A methionine in a loop of YosR, the SPbeta prophage-derived thioredoxin-like protein of Bacillus subtilis, is the most distinctive residue of this target site. Glycines and valines flank it, and a helix lies alongside. The binder is a nanobody (VHH).

Target sequence: MRLIKLEQPNCNPCKMVSNYLEQVNIQFETVDVTQEPEVAARFGVMGVPVTILLSDQGEEVNRSVGFKPNELDELLKELR

Starting nanobody: QWQLVESGGGLVQAGGSLRLSCTASGFTIRTYNMGWYRQTAGNEREWVALITSRGYTGYADSVKGRFTISRDNAKNTVYLQMNSLKPEDTAVYYCTAAAEWPFDPDDYYWGQGTPVTVSS

Predicted complex (target, then binder):
């Protein structure tokens, strides 16, 4: 499984999610929705940040919308 | 001030089609991402479809190939064409709008919903 975070430049809540994940030493990928809006459309994302847990096949397992540490912790429990 | 109004819901037989409309007032949809969600009693709202301000579309797996989202910025309206309807598509359908990439993704506009019933 892997984490992706949909984000945009100059987004404070996006930085808060990144800081949280780095603080707990978790690797994640980023997608800039201003450059790749088709990825946002594919996952039904209308605003950022959204952190998505993907299966090895690239399918969504779960997500956290905005900066919500308890939701992020739930994703991390599944990351194994 | 700002309002989204859905219409076009109703009762339809399985295999049939409906076209839902959502018209905005108080703002122009041209720079908004528009979407549809649906909800059955006792459950959370489920994402159905999204069209970005630039026209990129996305669909939930359960509706891919059957539903088509589109927008007409001149009429300030977004549509959901629903074909090959199944009883499991029965729900209240909600239109939503968000300014392109808001910093707070919980800051969406929501319509009142339009009920769709698909009978077998």
């Amino acid at each position: 499984m892997r984490l992706i975070k949909l984000e945009q430049p100059n987004c404070n809540p996006c930085k808060m999610v990144s800081n949280y994940l780095e603080q707990v030493n978790i690797q994640f990928e980023t997608v800039d929705v201003t450059q790749e809006p088709e990825v946002a459309a594919r996952f039904g994302v209308m605003g950022v940040p959204v952190t998505i847990l993907l299966s090895d096949q690239g399918e969504e397992v779960n997500r956290s919308v905005g900066f919500k540490p308890n939701e992020l912790d739930e994703l991390l429990k599944e990351l194994r | 001030q700002w309002q989204l109004v859905e219409s076009g819901g109703g009762l339809v037989q399985a295999g049939g089609s409906l076209r839902l409309s959502c018209t905005a007032s108080g703002f122009t949809i041209r720079t908004y991402n528009m979407g549809w969600y649906r909800q059955t009693a006792g459950n959370e709202r489920e994402w159905v479809a999204l069209i970005t301000s630039r026209g990129y579309t996305g669909y939930a797996d359960s509706v891919k190939g059957r539903f088509t989202i589109s927008r007409d910025n001149a009429k300030n309206t977004v549509y959901l064409q629903m074909n090959s309807l199944k009883p499991e598509d029965t729900a209240v359908y909600y239109c939503t709008a968000a300014a392109e990439w808001p910093f707070d993704p919980d800051d969406y506009y929501w319509g009142q919903g339009t009920p769709v019933t698909v009978s077998s």

Every structure and binding outcome here comes from computation rather than experiment. Numbering is sequential along each chain and follows no antibody scheme. Each candidate is made from, and compared with, the best design so far, called the parent sequence.

## Candidate 1: F103H

Modeling suggests that, with F103H in CDR3, the binder gains affinity for the target. The phenylalanine lies against target Q8, N10 and C11, whereas the smaller, more polar histidine rests on target P13. Elsewhere, binder T96 reaches target M46 as binder N33 leaves it, and binder Y108 gains a hydrogen bond to the backbone of target G47. The benefit may come from this resettling of CDR3 more than from histidine itself. F103H is carried forward.

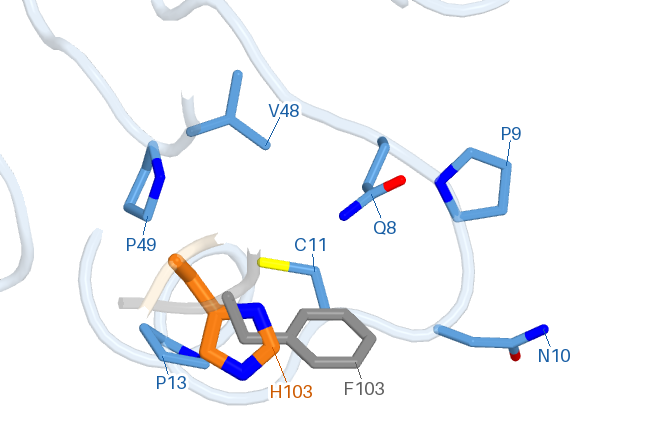
F103H near target Q8, N10, C11 and P13, with the old side chain gray, the new one orange and target residues blue. Throughout, dashed lines are the polar contacts of just the one model drawn; the text goes by what most predictions agree on, which may be fewer bonds.

## Candidate 2: Y56L/T57Y

In the prediction, Y56L/T57Y appears to compromise binding severely. In the parent's CDR2, Y56 covers target P37 and E38 on the helix, and T57 grazes target A41. The variant cannot be placed reliably, so its contacts are unknown. Losing the ring over the proline or adding bulk beside it could be responsible. The parent sequence stays.

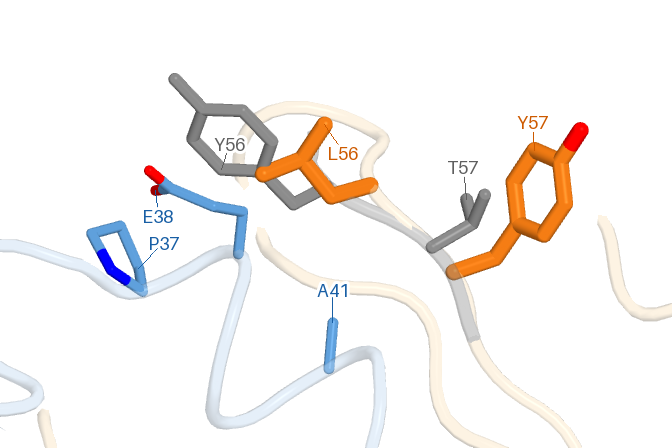
Y56L/T57Y with target P37, E38 and A41.

## Candidate 3: P102E

The P102E variant is predicted to bind more strongly than the parent sequence. The CDR3 proline sits against target G47 and shares a backbone hydrogen bond with target V48, while glutamate only brushes that loop. However, binder N33 and W101 both gain hydrogen bonds to the backbone of target M46. With no charged partner evident for the glutamate, a shift in loop shape is the likelier explanation. P102E joins the parent sequence.

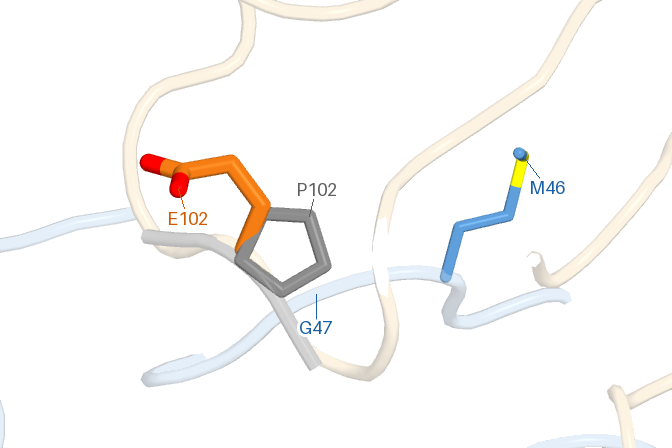
P102E beside target M46 and G47.

## Candidate 4: D104N

The computed binding call for D104N is essentially no change. Neither side chain keeps a steady contact with the target, which may be why removing this CDR3 charge matters little. Binder R54 gains a hydrogen bond to the backbone of target T34 without evident benefit. The change is not kept.

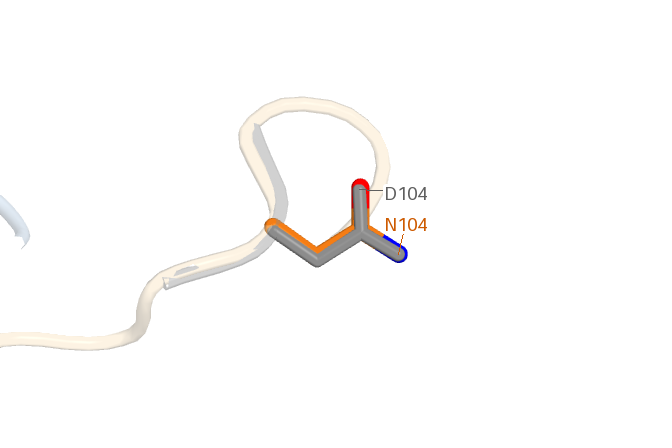
D104N, with no target residue near enough to draw.

## Candidate 5: E102P/Y108L

As modeled, the E102P/Y108L variant may well bind less tightly than the parent sequence. Proline recovers its backbone hydrogen bond with target V48. Leucine, further along CDR3, still touches target M46 but lacks the tyrosine's hydrogen bond to target G47. Binder N33 also loses its hold on target M46. Because the pair undoes the favorable P102E, the loss cannot be pinned on leucine. Neither change is kept.

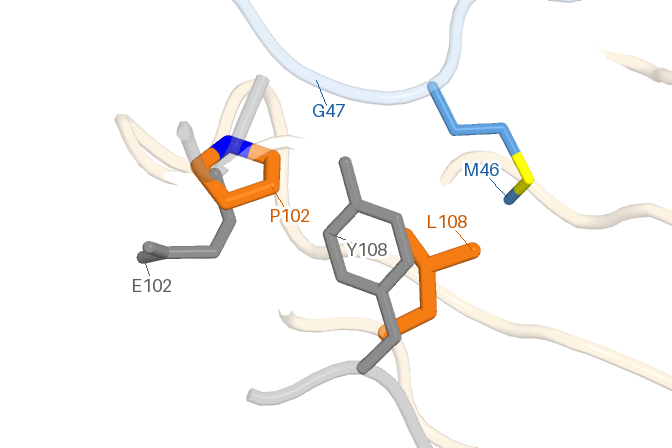
E102P/Y108L with target M46 and G47.

## Candidate 6: Y56R/G58I

Modeling suggests that, with Y56R/G58I in CDR2, the binder loses much of its affinity. The changes remove the tyrosine from target P37 and E38 and put a branched side chain where glycine skims target A41. No dependable pose emerges, so lost ring contact and crowding at the helix are only possible explanations. The parent sequence stands.

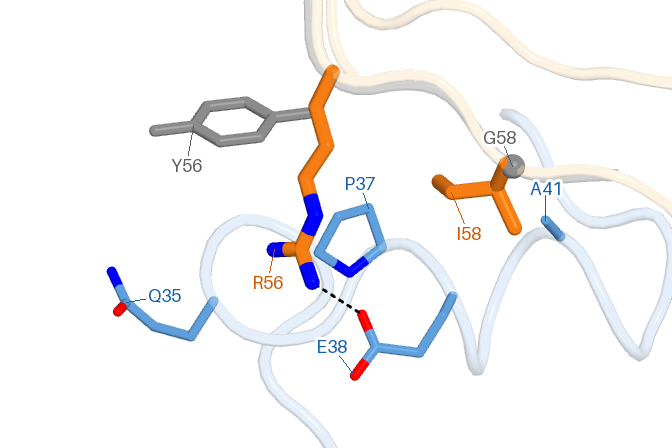
Y56R/G58I, with the old binder laid onto the new pose, near target Q35, P37, E38 and A41.

## Candidate 7: W101F/H103Y

By computation, W101F/H103Y appears to weaken binding greatly. In CDR3, W101 nestles among target V33, P37, A40 and M46. Phenylalanine keeps much of this but loses target P37 and the hydrogen bond to target Q8. The tyrosine spreads beyond target P13 to G47, V48, P49 and G66, while binder N33 leaves target M46 and binder W47 leaves target F43. The smaller ring at 101 may fill its hydrophobic space poorly, though either change could be at fault. Both are dropped.

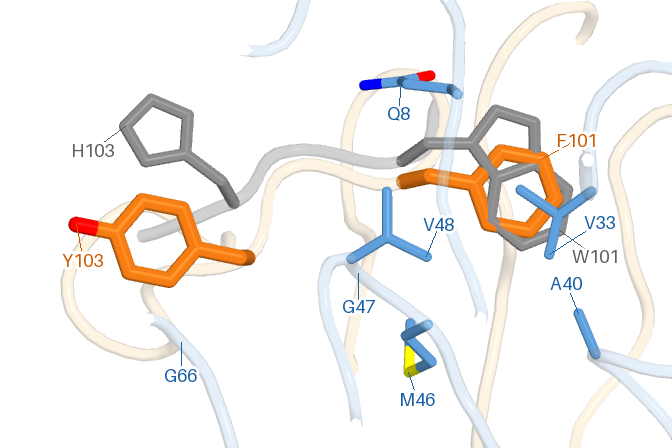
W101F/H103Y among target Q8, V33, A40, M46, V48 and G66.

## Candidate 8: W101F/E102V

The W101F/E102V variant is predicted to bind far less strongly than the parent sequence. Phenylalanine touches the same hydrophobic residues as tryptophan, but position 101 loses its backbone hydrogen bonds with target M46 and V48. Valine picks up a backbone bond to target V48, and binder N33 again releases target M46. The two loops may pair less well, but the effects of the changes cannot be separated. Neither is kept.

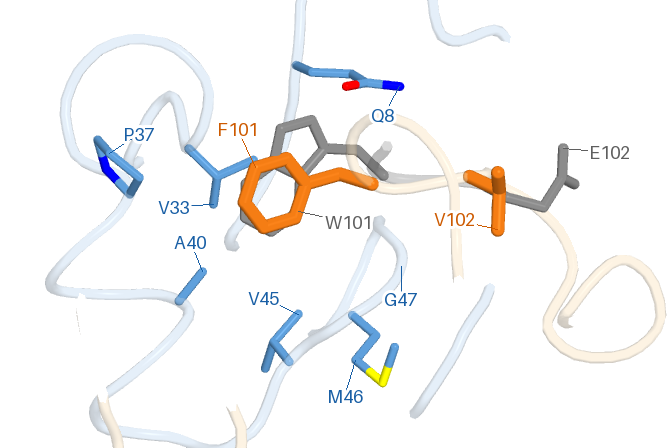
W101F/E102V with target Q8, V33, P37, A40 and M46.

## Candidate 9: A98S/W101F

The computed binding call for A98S/W101F is a loss. In CDR3, alanine lies against target M46, whereas the more polar serine hardly reaches it. Phenylalanine gives up target P37 and the backbone bond with target M46. All three candidates carrying W101F fare worse, which suggests that the larger indole matters, although that change is never tested alone. The parent sequence is unchanged.

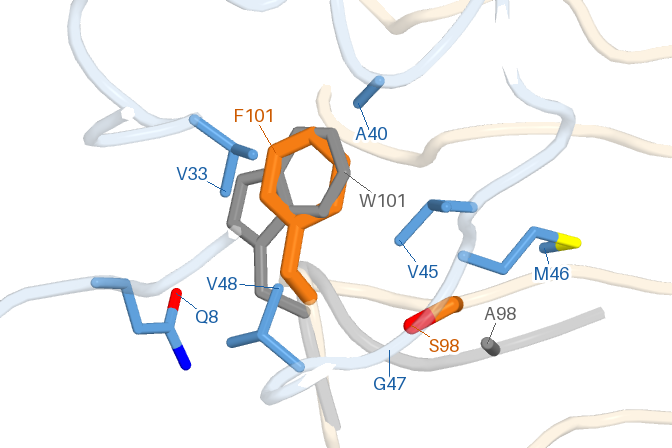
A98S/W101F with target Q8, V33, A40, M46 and V48.

## Candidate 10: E100G/E102P

As modeled, the E100G/E102P variant may well bind more tightly than the parent sequence. Both CDR3 positions make only glancing contact before and after. Between them, W101 gains contact with target T34 and a hydrogen bond to the backbone of target V45. Binder T52 reaches target P37, while binder N33 and A98 draw back from target M46.

This sequence differs from candidate 1, which the parent already surpasses, only by E100G, so glycine earns the credit in that comparison. Its flexibility may let the tryptophan seat better. Both changes are carried forward.

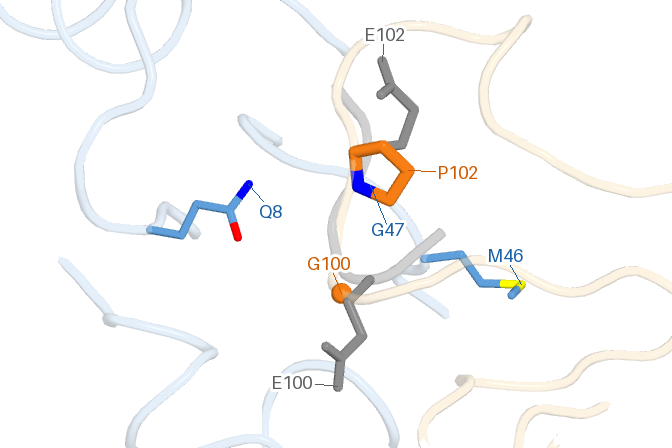
E100G/E102P near target Q8, M46 and G47.

## Candidate 11: Y108N

Modeling suggests that, with Y108N, the binder retains about the same affinity. Tyrosine leans on target M46 and hydrogen-bonds to the backbone of target M46 and G47, while asparagine makes no lasting contact. Binder framework residue Y37 now meets target M46, which may compensate. The parent sequence keeps Y108.

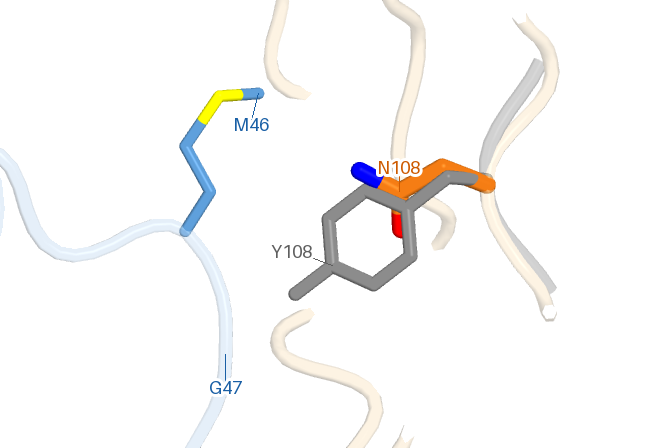
Y108N beside target M46 and G47.

## Candidate 12: A98L

In the prediction, A98L appears to compromise binding badly. Leucine presses against target M46, which alanine only grazes in this parent, and binder Y37 and W47 also reach the methionine. Yet binder T96 loses contact with it, binder Y108 loses its hydrogen bond to that residue's backbone, and binder L50 leaves target G44. The extra bulk probably disturbs how the methionine sits. The change is dropped.

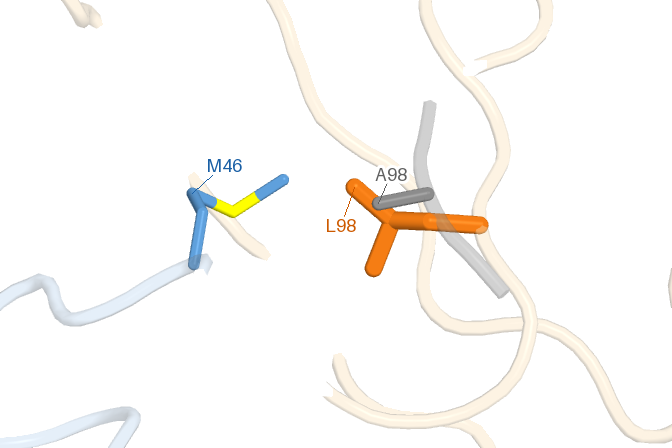
A98L beside target M46.

## Candidate 13: H103F

The H103F variant is predicted to bind about as strongly as the parent sequence. Phenylalanine keeps the histidine's contact with target P13 and adds target P49 and G66, a different placement from the one in the starting design. Either ring seems adequate once it lies on target P13, so histidine's earlier advantage probably depends on the surrounding loop. H103 stays.

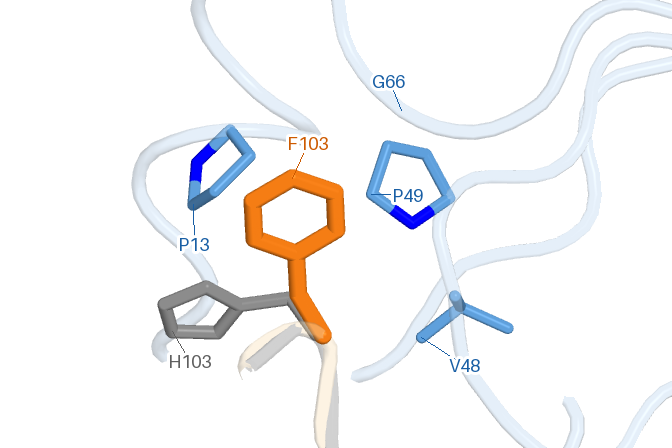
H103F with target P13, V48, P49 and G66.

## Candidate 14: P102V

The computed binding call for P102V is a large loss. Both residues merely skim target M46, G47 and V48, so their own contacts do not explain it. Although some contacts form elsewhere, binder W101 loses its backbone hydrogen bond to target Q8, and binder T52 and R54 leave target P37. Valine's beta-branching may favor a less suitable loop shape than proline or glutamate does, which would also fit candidate 8. The change is not kept.

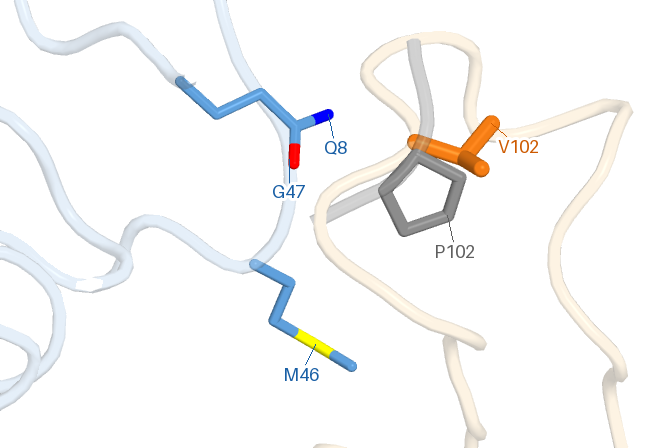
P102V near target Q8, M46 and G47.

## What the predictions favor

The best design is candidate 10, which differs from the start by E100G/F103H and is predicted to bind far better.

Final sequence: QWQLVESGGGLVQAGGSLRLSCTASGFTIRTYNMGWYRQTAGNEREWVALITSRGYTGYADSVKGRFTISRDNAKNTVYLQMNSLKPEDTAVYYCTAAAGWPHDPDDYYWGQGTPVTVSS

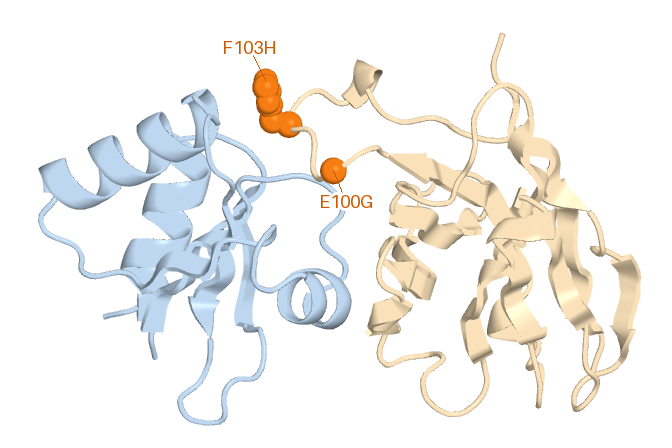
The whole final complex, with the target pale blue, the binder pale orange and the changed residues, E100G/F103H, as orange spheres.

The predictions favor tryptophan at binder position 101, lying among target V33, P37, A40 and M46 and hydrogen-bonding to the target loop's backbone. Its neighbors seem to matter through loop shape: glycine at 100 with proline at 102 does best, and glutamate at 102 helps when 100 is also glutamate. In the final loop, histidine or phenylalanine at 103 serves against target P13.

Around target M46, the favored binder has L50, T96 and a small alanine at 98. Binder Y108 bonds to that loop, but it tolerates asparagine, as does D104. Along the helix, binder W47 covers target F43 and G44, while binder T52, R54 and the aromatic Y56 gather at target P37.

The clearest things to avoid are leucine's bulk at 98 and valine at 102. The predictions also disfavor shrinking W101, and replacing Y56 while enlarging 57 or 58, although that evidence comes only from paired changes.